Engineer: The target is malate dehydrogenase, with this sequence: MKVAVLGAAGGIGQALALLLKTQLPSGSELSLYDIAPVTPGVAVDLSHIPTAVKIKGFSGEDATPALEGADVVLISAGVARKPGMDRSDLFNVNAGIVKNLVQQVAKTCPKACIGISLTRLTPQLRLLLKC

The starting nanobody, numbered sequentially along its chain, is: EVQLQASGGGLVQAGGSLRLSCAASGSGFMMLSDAWYRQSPGKERELVAKSLLGRTSYADSVKGRFTISNDAAKNTVDLQMNSLKPEDTAVYYCNAHVIGDDDDNNGLQEVWGQGTQVTVSS

A model of the two together, with the target as the first chain:
Amino acid sequence: MKVAVLGAAGGIGQALALLLKTQLPSGSELSLYDIAPVTPGVAVDLSHIPTAVKIKGFSGEDATPALEGADVVLISAGVARKPGMDRSDLFNVNAGIVKNLVQQVAKTCPKACIGISLTRLTPQLRLLLKC
Amino acid sequence: EVQLQASGGGLVQAGGSLRLSCAASGSGFMMLSDAWYRQSPGKERELVAKSLLGRTSYADSVKGRFTISNDAAKNTVDLQMNSLKPEDTAVYYCNAHVIGDDDDNNGLQEVWGQGTQVTVSS
Repeated sequence: MKVAVLGAAGGIGQALALLLKTQLPSGSELSLYDIAPVTPGVAVDLSHIPTAVKIKGFSGEDATPALEGADVVLISAGVARKPGMDRSDLFNVNAGIVKNLVQQVAKTCPKACIGISLTRLTPQLRLLLKC
Repeated sequence: EVQLQASGGGLVQAGGSLRLSCAASGSGFMMLSDAWYRQSPGKERELVAKSLLGRTSYADSVKGRFTISNDAAKNTVDLQMNSLKPEDTAVYYCNAHVIGDDDDNNGLQEVWGQGTQVTVSS
């Protein structure tokens, strides 16, 4: 199966990528995407873990290369709180980022299951996928 | 912090069934994977069943007899064990990987429950 992690350079995204690199079935593909230019480096670091999971990193403003052929897309939303930003400002910025990424997913891989890793958006302790 | 509590073990006759539950408690964390392991006396702990991203996998010795599932209403991960055999006798442990759901606390953690004894008599 192919899994794409959007926001993979963030702390949550890197933890997700580590979990998936170690636990996805053999022959799975893992794509890491973030606007941050370090994102290919995150993929290289994880590629040293000796599992039969193929991993690639992508950066820039276009998530399309990371999304092509994905069966599952996990969105790791979150920007660091900036000085002077209150809770509603942080939510609005993050909602805008997630909306943009969901739109790219809908365009590129409309049949993929989508999971969103956001703070306190679910009352359940488990990540839920919407297919 | 997240804590796991396994329950539902007991004594059962061969051919019988048991349902184990692993209840998660705590806040500020999201659970990403769930697993059940078991350990028989004199053996190493072995993976029995795993769930990740809606996909399940099982040890060959339990395929077709055991089913891992979650219960969103109870916030548990369960192991339904059917057609039990004496060789299924073990302490069963639940395991999960969790991530903090806050930008300040987002490390990946592995958490273990305390185990529940399953004894299958012939």

Analyst: All structures and outcomes here are computed, with each predicted complex judged at its interface rather than measured.

Engineer: What does F29L+N106Y do? Binder F29 in CDR1 grazes target L125, and N106 in CDR3 rests against target G11 and I12.

Analyst: It comes out level with the starting design, which remains the current lead. L29 still grazes target L125, Y106 keeps only target I12, and binder M31 loses contacts with target L125 and R126. The aromatic ring appears to add little.

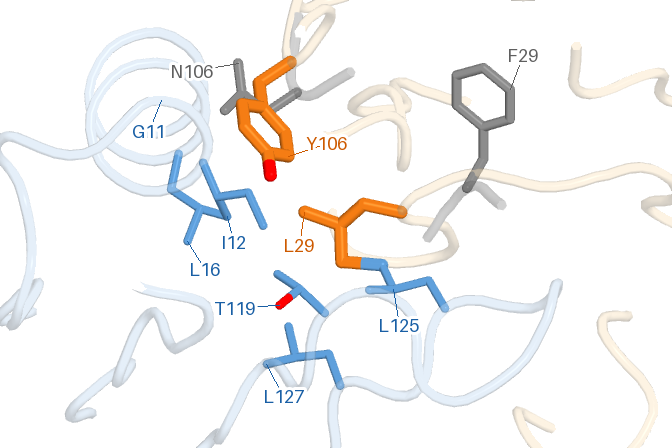
N106Y and F29L near target G11, I12 and L125, with old side chains gray, new ones orange and target residues blue. In every panel, a dashed line is a polar contact in that particular model; the text follows the consensus of the predictions, so the two can differ.

Engineer: And D103P? This CDR3 aspartate only brushes target A80.

Analyst: It is far inferior by the score, with no reliable binding arrangement. Proline removes a charge and restricts the backbone, either of which could unsettle the loop.

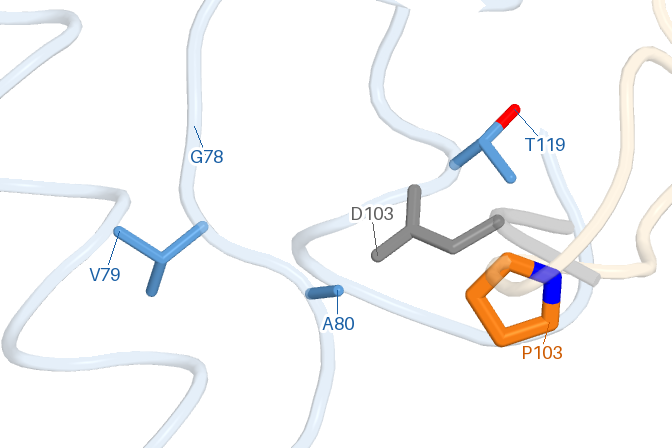
D103P beside target V79, A80 and T119.

Engineer: Take L32Y+S33N+G54I+H97R. In CDR1, L32 lies against target L16 and L19, while S33 grazes target L19 and Q23. CDR2's G54 skims target L129. CDR3's H97 contacts target L19 and hydrogen-bonds to target Q23.

Analyst: This candidate falls far behind in the prediction and cannot be placed confidently. Larger side chains may crowd the target's helical leucines, but no substitution can be singled out.

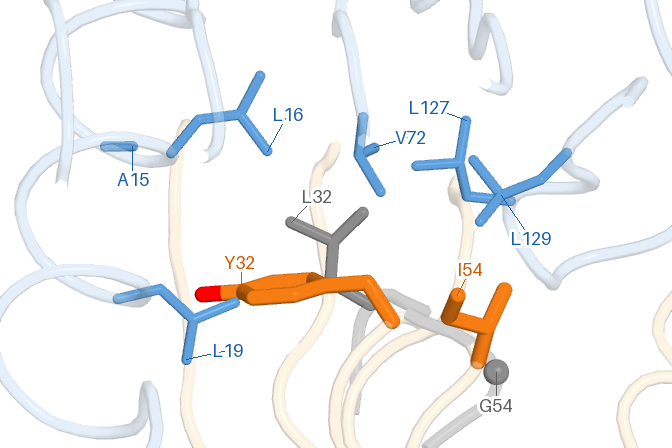
G54I and L32Y, overlaid on the earlier pose, near target L16, L19 and L129.

Engineer: What about G26N+M30V+K50L+G100I? Binder G26 and G100 lightly touch target L125 and I12, respectively. CDR1's M30 meets target S117 and L127, and CDR2's K50 hydrogen-bonds to target Q23's backbone.

Analyst: Affinity is expected to drop sharply, and the placement becomes uncertain. Leucine cannot donate lysine's hydrogen bond and valine lacks methionine's reach, though replacing the glycines could matter too.

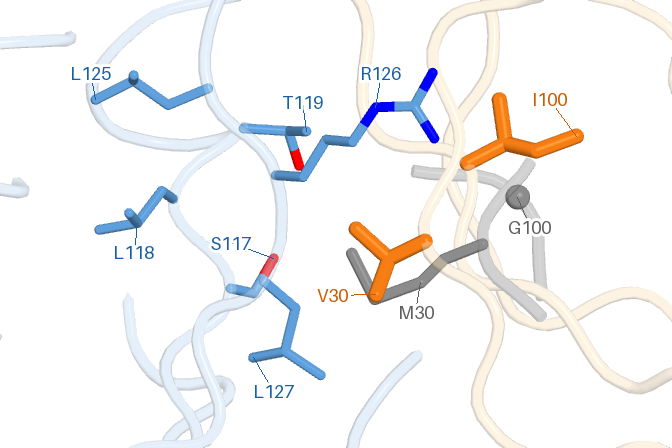
M30V and G100I near target S117, T119 and L127.

Engineer: And G26L+S33D+D34Q+H97L? Binder G26 skims target L125, S33 and H97 sit by target L19 and Q23, and CDR1's D34 forms a salt bridge with target R126.

Analyst: By the score it is much inferior, and no dependable complex emerges. Giving up both the salt bridge and histidine's hydrogen bond is a plausible cause.

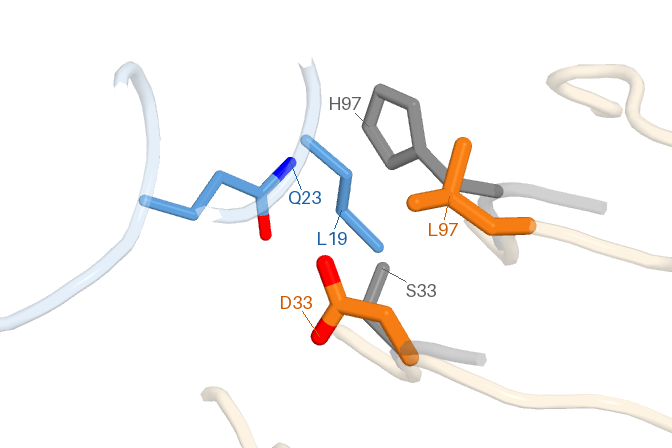
H97L and S33D, overlaid on the earlier pose, beside target L19 and Q23.

Engineer: How does D102N fare? This CDR3 aspartate has marginal contact with target R120.

Analyst: It comes out ahead in the prediction and becomes the current lead. N102 merely brushes target I12 and T119, so contacts explain little. Removing a charge from this very acidic loop may ease its internal repulsion.

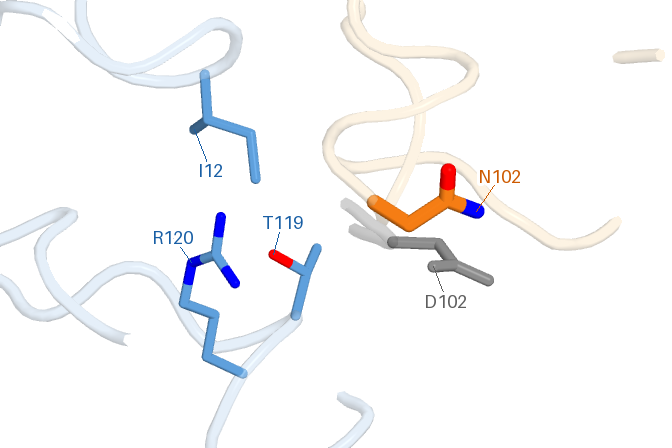
D102N among target I12, T119 and R120.

Engineer: Consider S33R+L53N. Binder S33 now hydrogen-bonds to target Q23, and CDR2's L53 nestles against target V3, L20 and L74.

Analyst: The pair is expected to reduce affinity greatly, and the model finds no convincing fit. Asparagine probably suits that hydrophobic patch poorly, and arginine may be too large for serine's place.

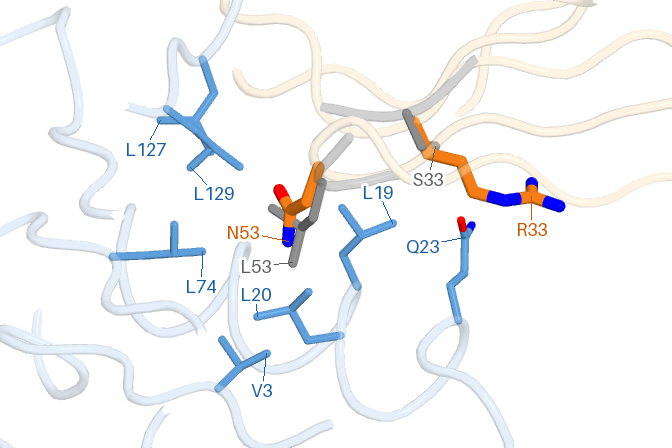
L53N and S33R, overlaid on the earlier pose, near target V3, L20, Q23 and L74.

Engineer: What of M31I+D34E+D103E+N106S? CDR1's M31 makes a backbone hydrogen bond with target L125 and leans on target R126. Binder D34 and D103 form salt bridges with target R126 and R120, respectively, and N106 meets target G11 and I12.

Analyst: This candidate is superior by the score, and all its substitutions carry forward. I31 lies against target L125 and R126, with backbone bonds to target L125 and L127. E34 keeps the salt bridge and also presses against the arginine. S106 retains asparagine's contacts, while E103 only grazes target G11 and I12. A closer CDR1 fit may be responsible, but the credit is shared.

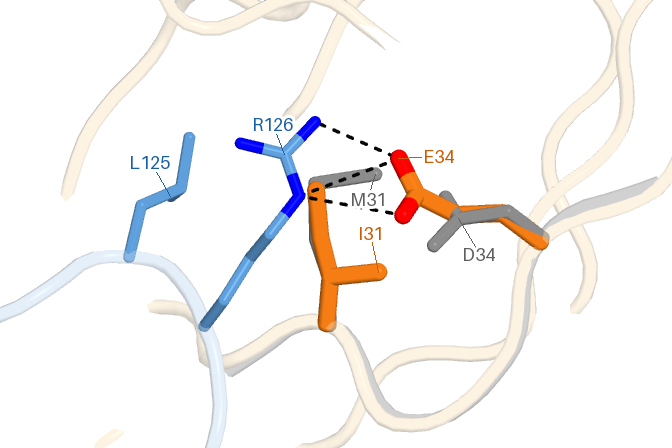
M31I and D34E beside target L125 and R126.

Engineer: And I31Y+S106Y? Binder I31 holds the target's L125–L127 loop, while S106 touches target G11 and I12.

Analyst: The prediction puts it far behind the current lead, without a trustworthy arrangement. Y106 is tolerated in an earlier candidate, so suspicion falls on Y31's bulk, although the surrounding sequence differs.

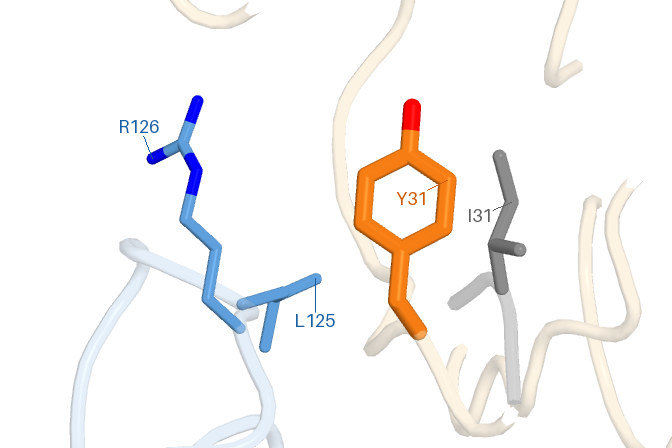
I31Y next to target L125 and R126.

Engineer: What happens with L53Y+N102R? Binder L53 sits on target V3, L20 and L74, and N102 brushes target I12 and T119.

Analyst: A large loss of affinity is expected, and the binder's position is unresolved. Tyrosine may overfill leucine's patch, or arginine may be repelled by target R120.

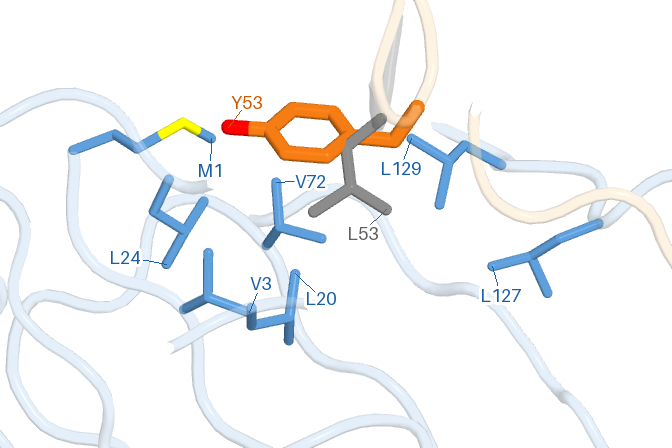
L53Y, overlaid on the earlier pose, near target V3, L20 and L24.

Engineer: How about I31L alone? That binder isoleucine contacts target L125 and R126 and has backbone bonds to target L125 and L127.

Analyst: They are about equal by the score, so I31 stays. L31 keeps only its interactions with target L125, while binder I99 gains target A15 and L16. Either aliphatic shape seems acceptable.

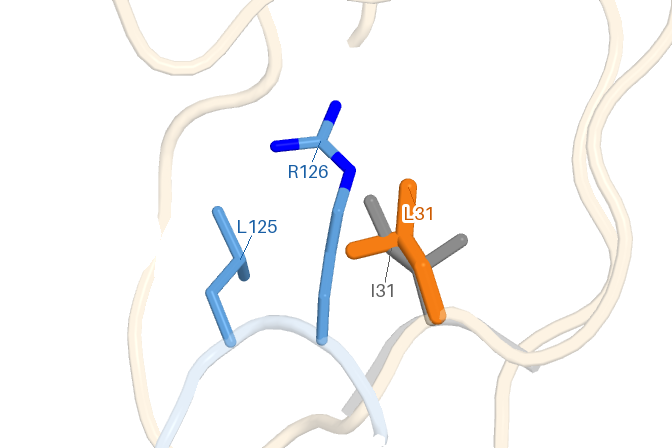
I31L against target L125 and R126.

Engineer: And I99V+G107P, both in CDR3? I99 rests on target I12, and G107 has no consistent target contact.

Analyst: This is expected to enhance affinity, and it becomes the current lead. V99 reaches target I12 and A15, while P107 makes no lasting contact. Binder M30 gains target Q124 and E103 gains target R120, though S33 and L52 lose contacts. Valine may fit the helix better, or proline may stiffen the loop usefully.

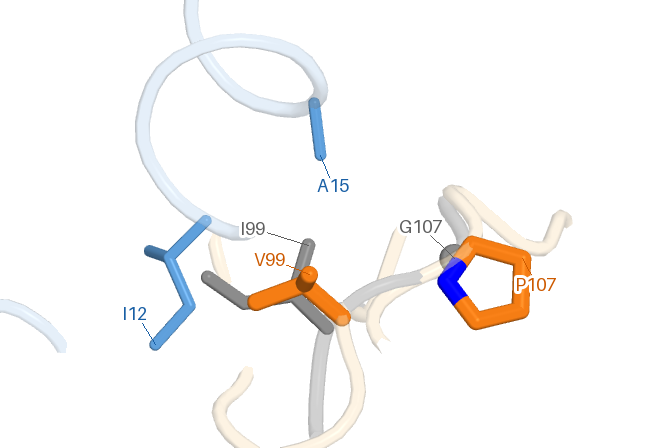
I99V and G107P near target I12 and A15.

Engineer: What does S106G do? The binder's serine lies against target G11 and I12.

Analyst: It comes out well behind in the prediction. G106 only skims target G11, I12 and A15. Binder E103 loses hydrogen bonds to the backbone of target G11 and I12, and framework N70 loses its bond to target R126. Without a side chain here, the loop probably loosens.

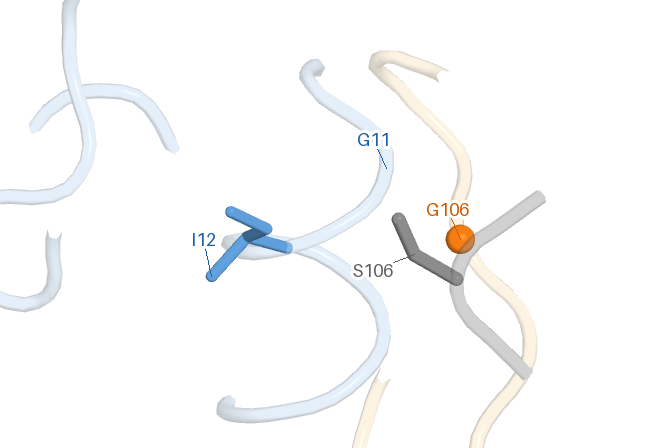
S106G beside target G11 and I12.

Engineer: Take G100N+Q109L in CDR3. G100 grazes target I12, and Q109 has no regular partner on the target.

Analyst: Expected affinity is essentially unchanged, and the current lead stands. Neither new residue engages the target steadily. Binder E103 again loses those backbone bonds, so their loss alone is unlikely to explain S106G.

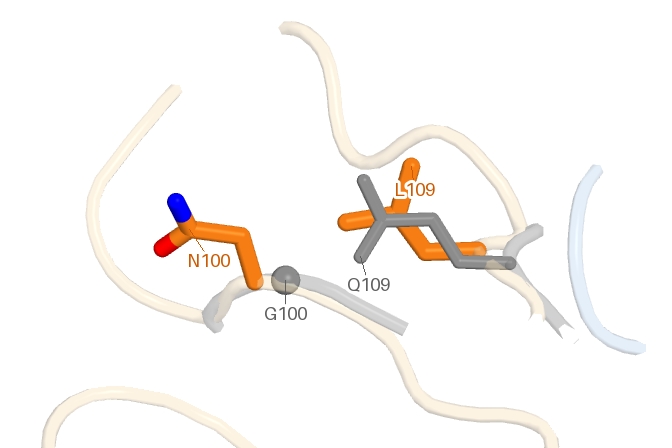
G100N and Q109L, with no target residue close enough to show.

Engineer: And L32Q+L52M+R55A+G100S? Binder L32 contacts target L16, L19 and L127. In CDR2, L52 meets target Q23 and R55 meets target M1. Binder G100 skims target I12.

Analyst: It is markedly inferior by the score, and the binder sits differently. Q32 retains only target L19. M52 spreads across target L19, L20, Q23 and L24, A55 touches target M1 and P25, and S100 has no steady contact. Polar glutamine among leucines may be the problem, though the shifted arrangement obscures the cause.

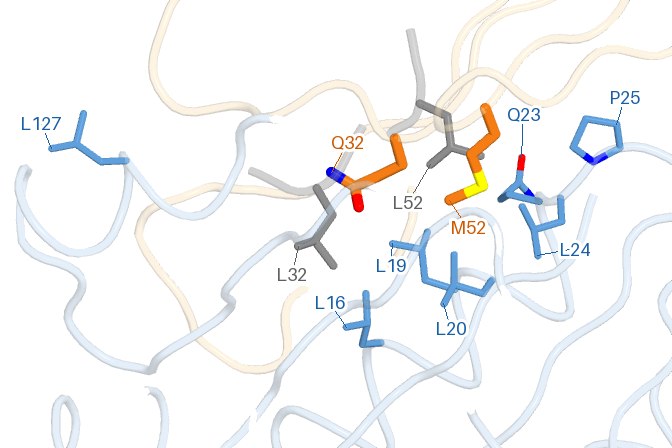
L52M and L32Q near target L16, L19, L20 and Q23.

Engineer: What about L108I? This CDR3 leucine lies on target L18 and L19.

Analyst: The swap is expected to reduce affinity substantially. I108 keeps target L19 but trades target L18 for A15. Binder K50 loses its bond to target Q23 and M30 loses target Q124 and R126, despite gains elsewhere. Branching nearer the backbone probably changes how the binder sits on the helix.

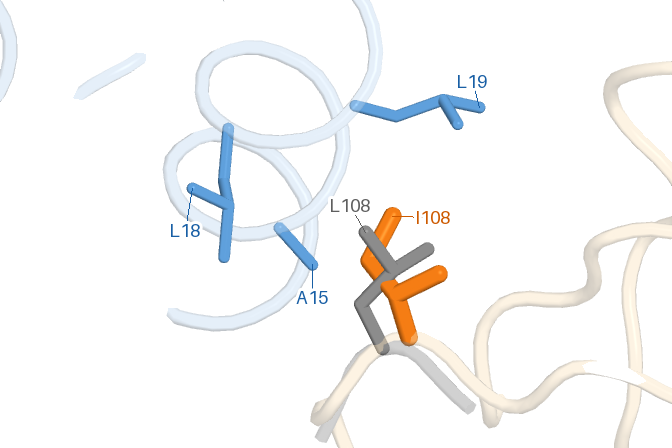
L108I against target A15, L18 and L19.

Engineer: Which design is best overall?

Analyst: The one carrying M31I+D34E+I99V+D102N+D103E+N106S+G107P. It is far superior to the start by the score, with a moderately confident predicted interface.

Its sequence is: EVQLQASGGGLVQAGGSLRLSCAASGSGFMILSEAWYRQSPGKERELVAKSLLGRTSYADSVKGRFTISNDAAKNTVDLQMNSLKPEDTAVYYCNAHVVGDNEDNSPLQEVWGQGTQVTVSS

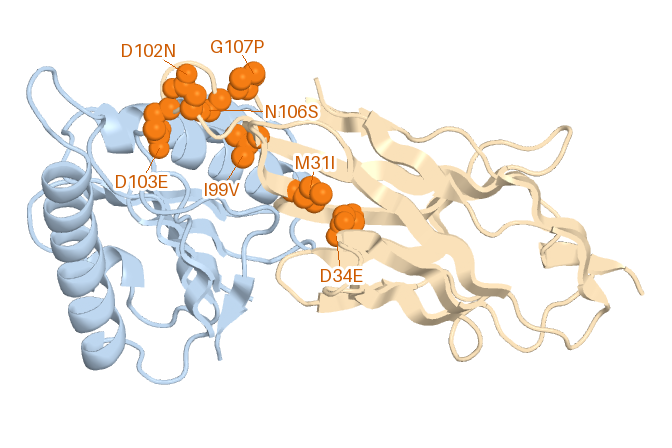
The final complex, with the target pale blue, the binder pale orange and side chains differing from the start as orange spheres.

Engineer: What does this target want from a binder?

Analyst: The predictions favor aliphatic side chains on its hydrophobic surface: binder L32 on target L16, L19 and L127, binder L53 on target V3, L20 and L74, and binder V99 on target I12 and A15. Binder position 108 specifically prefers leucine to isoleucine against target L18 and L19. The target's Q124–L127 loop takes binder M30 and either isoleucine or leucine at 31, with backbone hydrogen bonding.

Polar contacts complete the modelled interface. Binder E34 and E103 pair with target R126 and R120, and binder K50 bonds to target Q23's backbone. Binder 102 does better as neutral asparagine than aspartate, and 106 benefits from having a side chain.

The clearest things to avoid are proline at binder 103, glycine at 106 and isoleucine at 108. Tyrosine at 31, and polar or aromatic replacements at 32 and 53, also look unfavorable, though that evidence comes only from combined substitutions.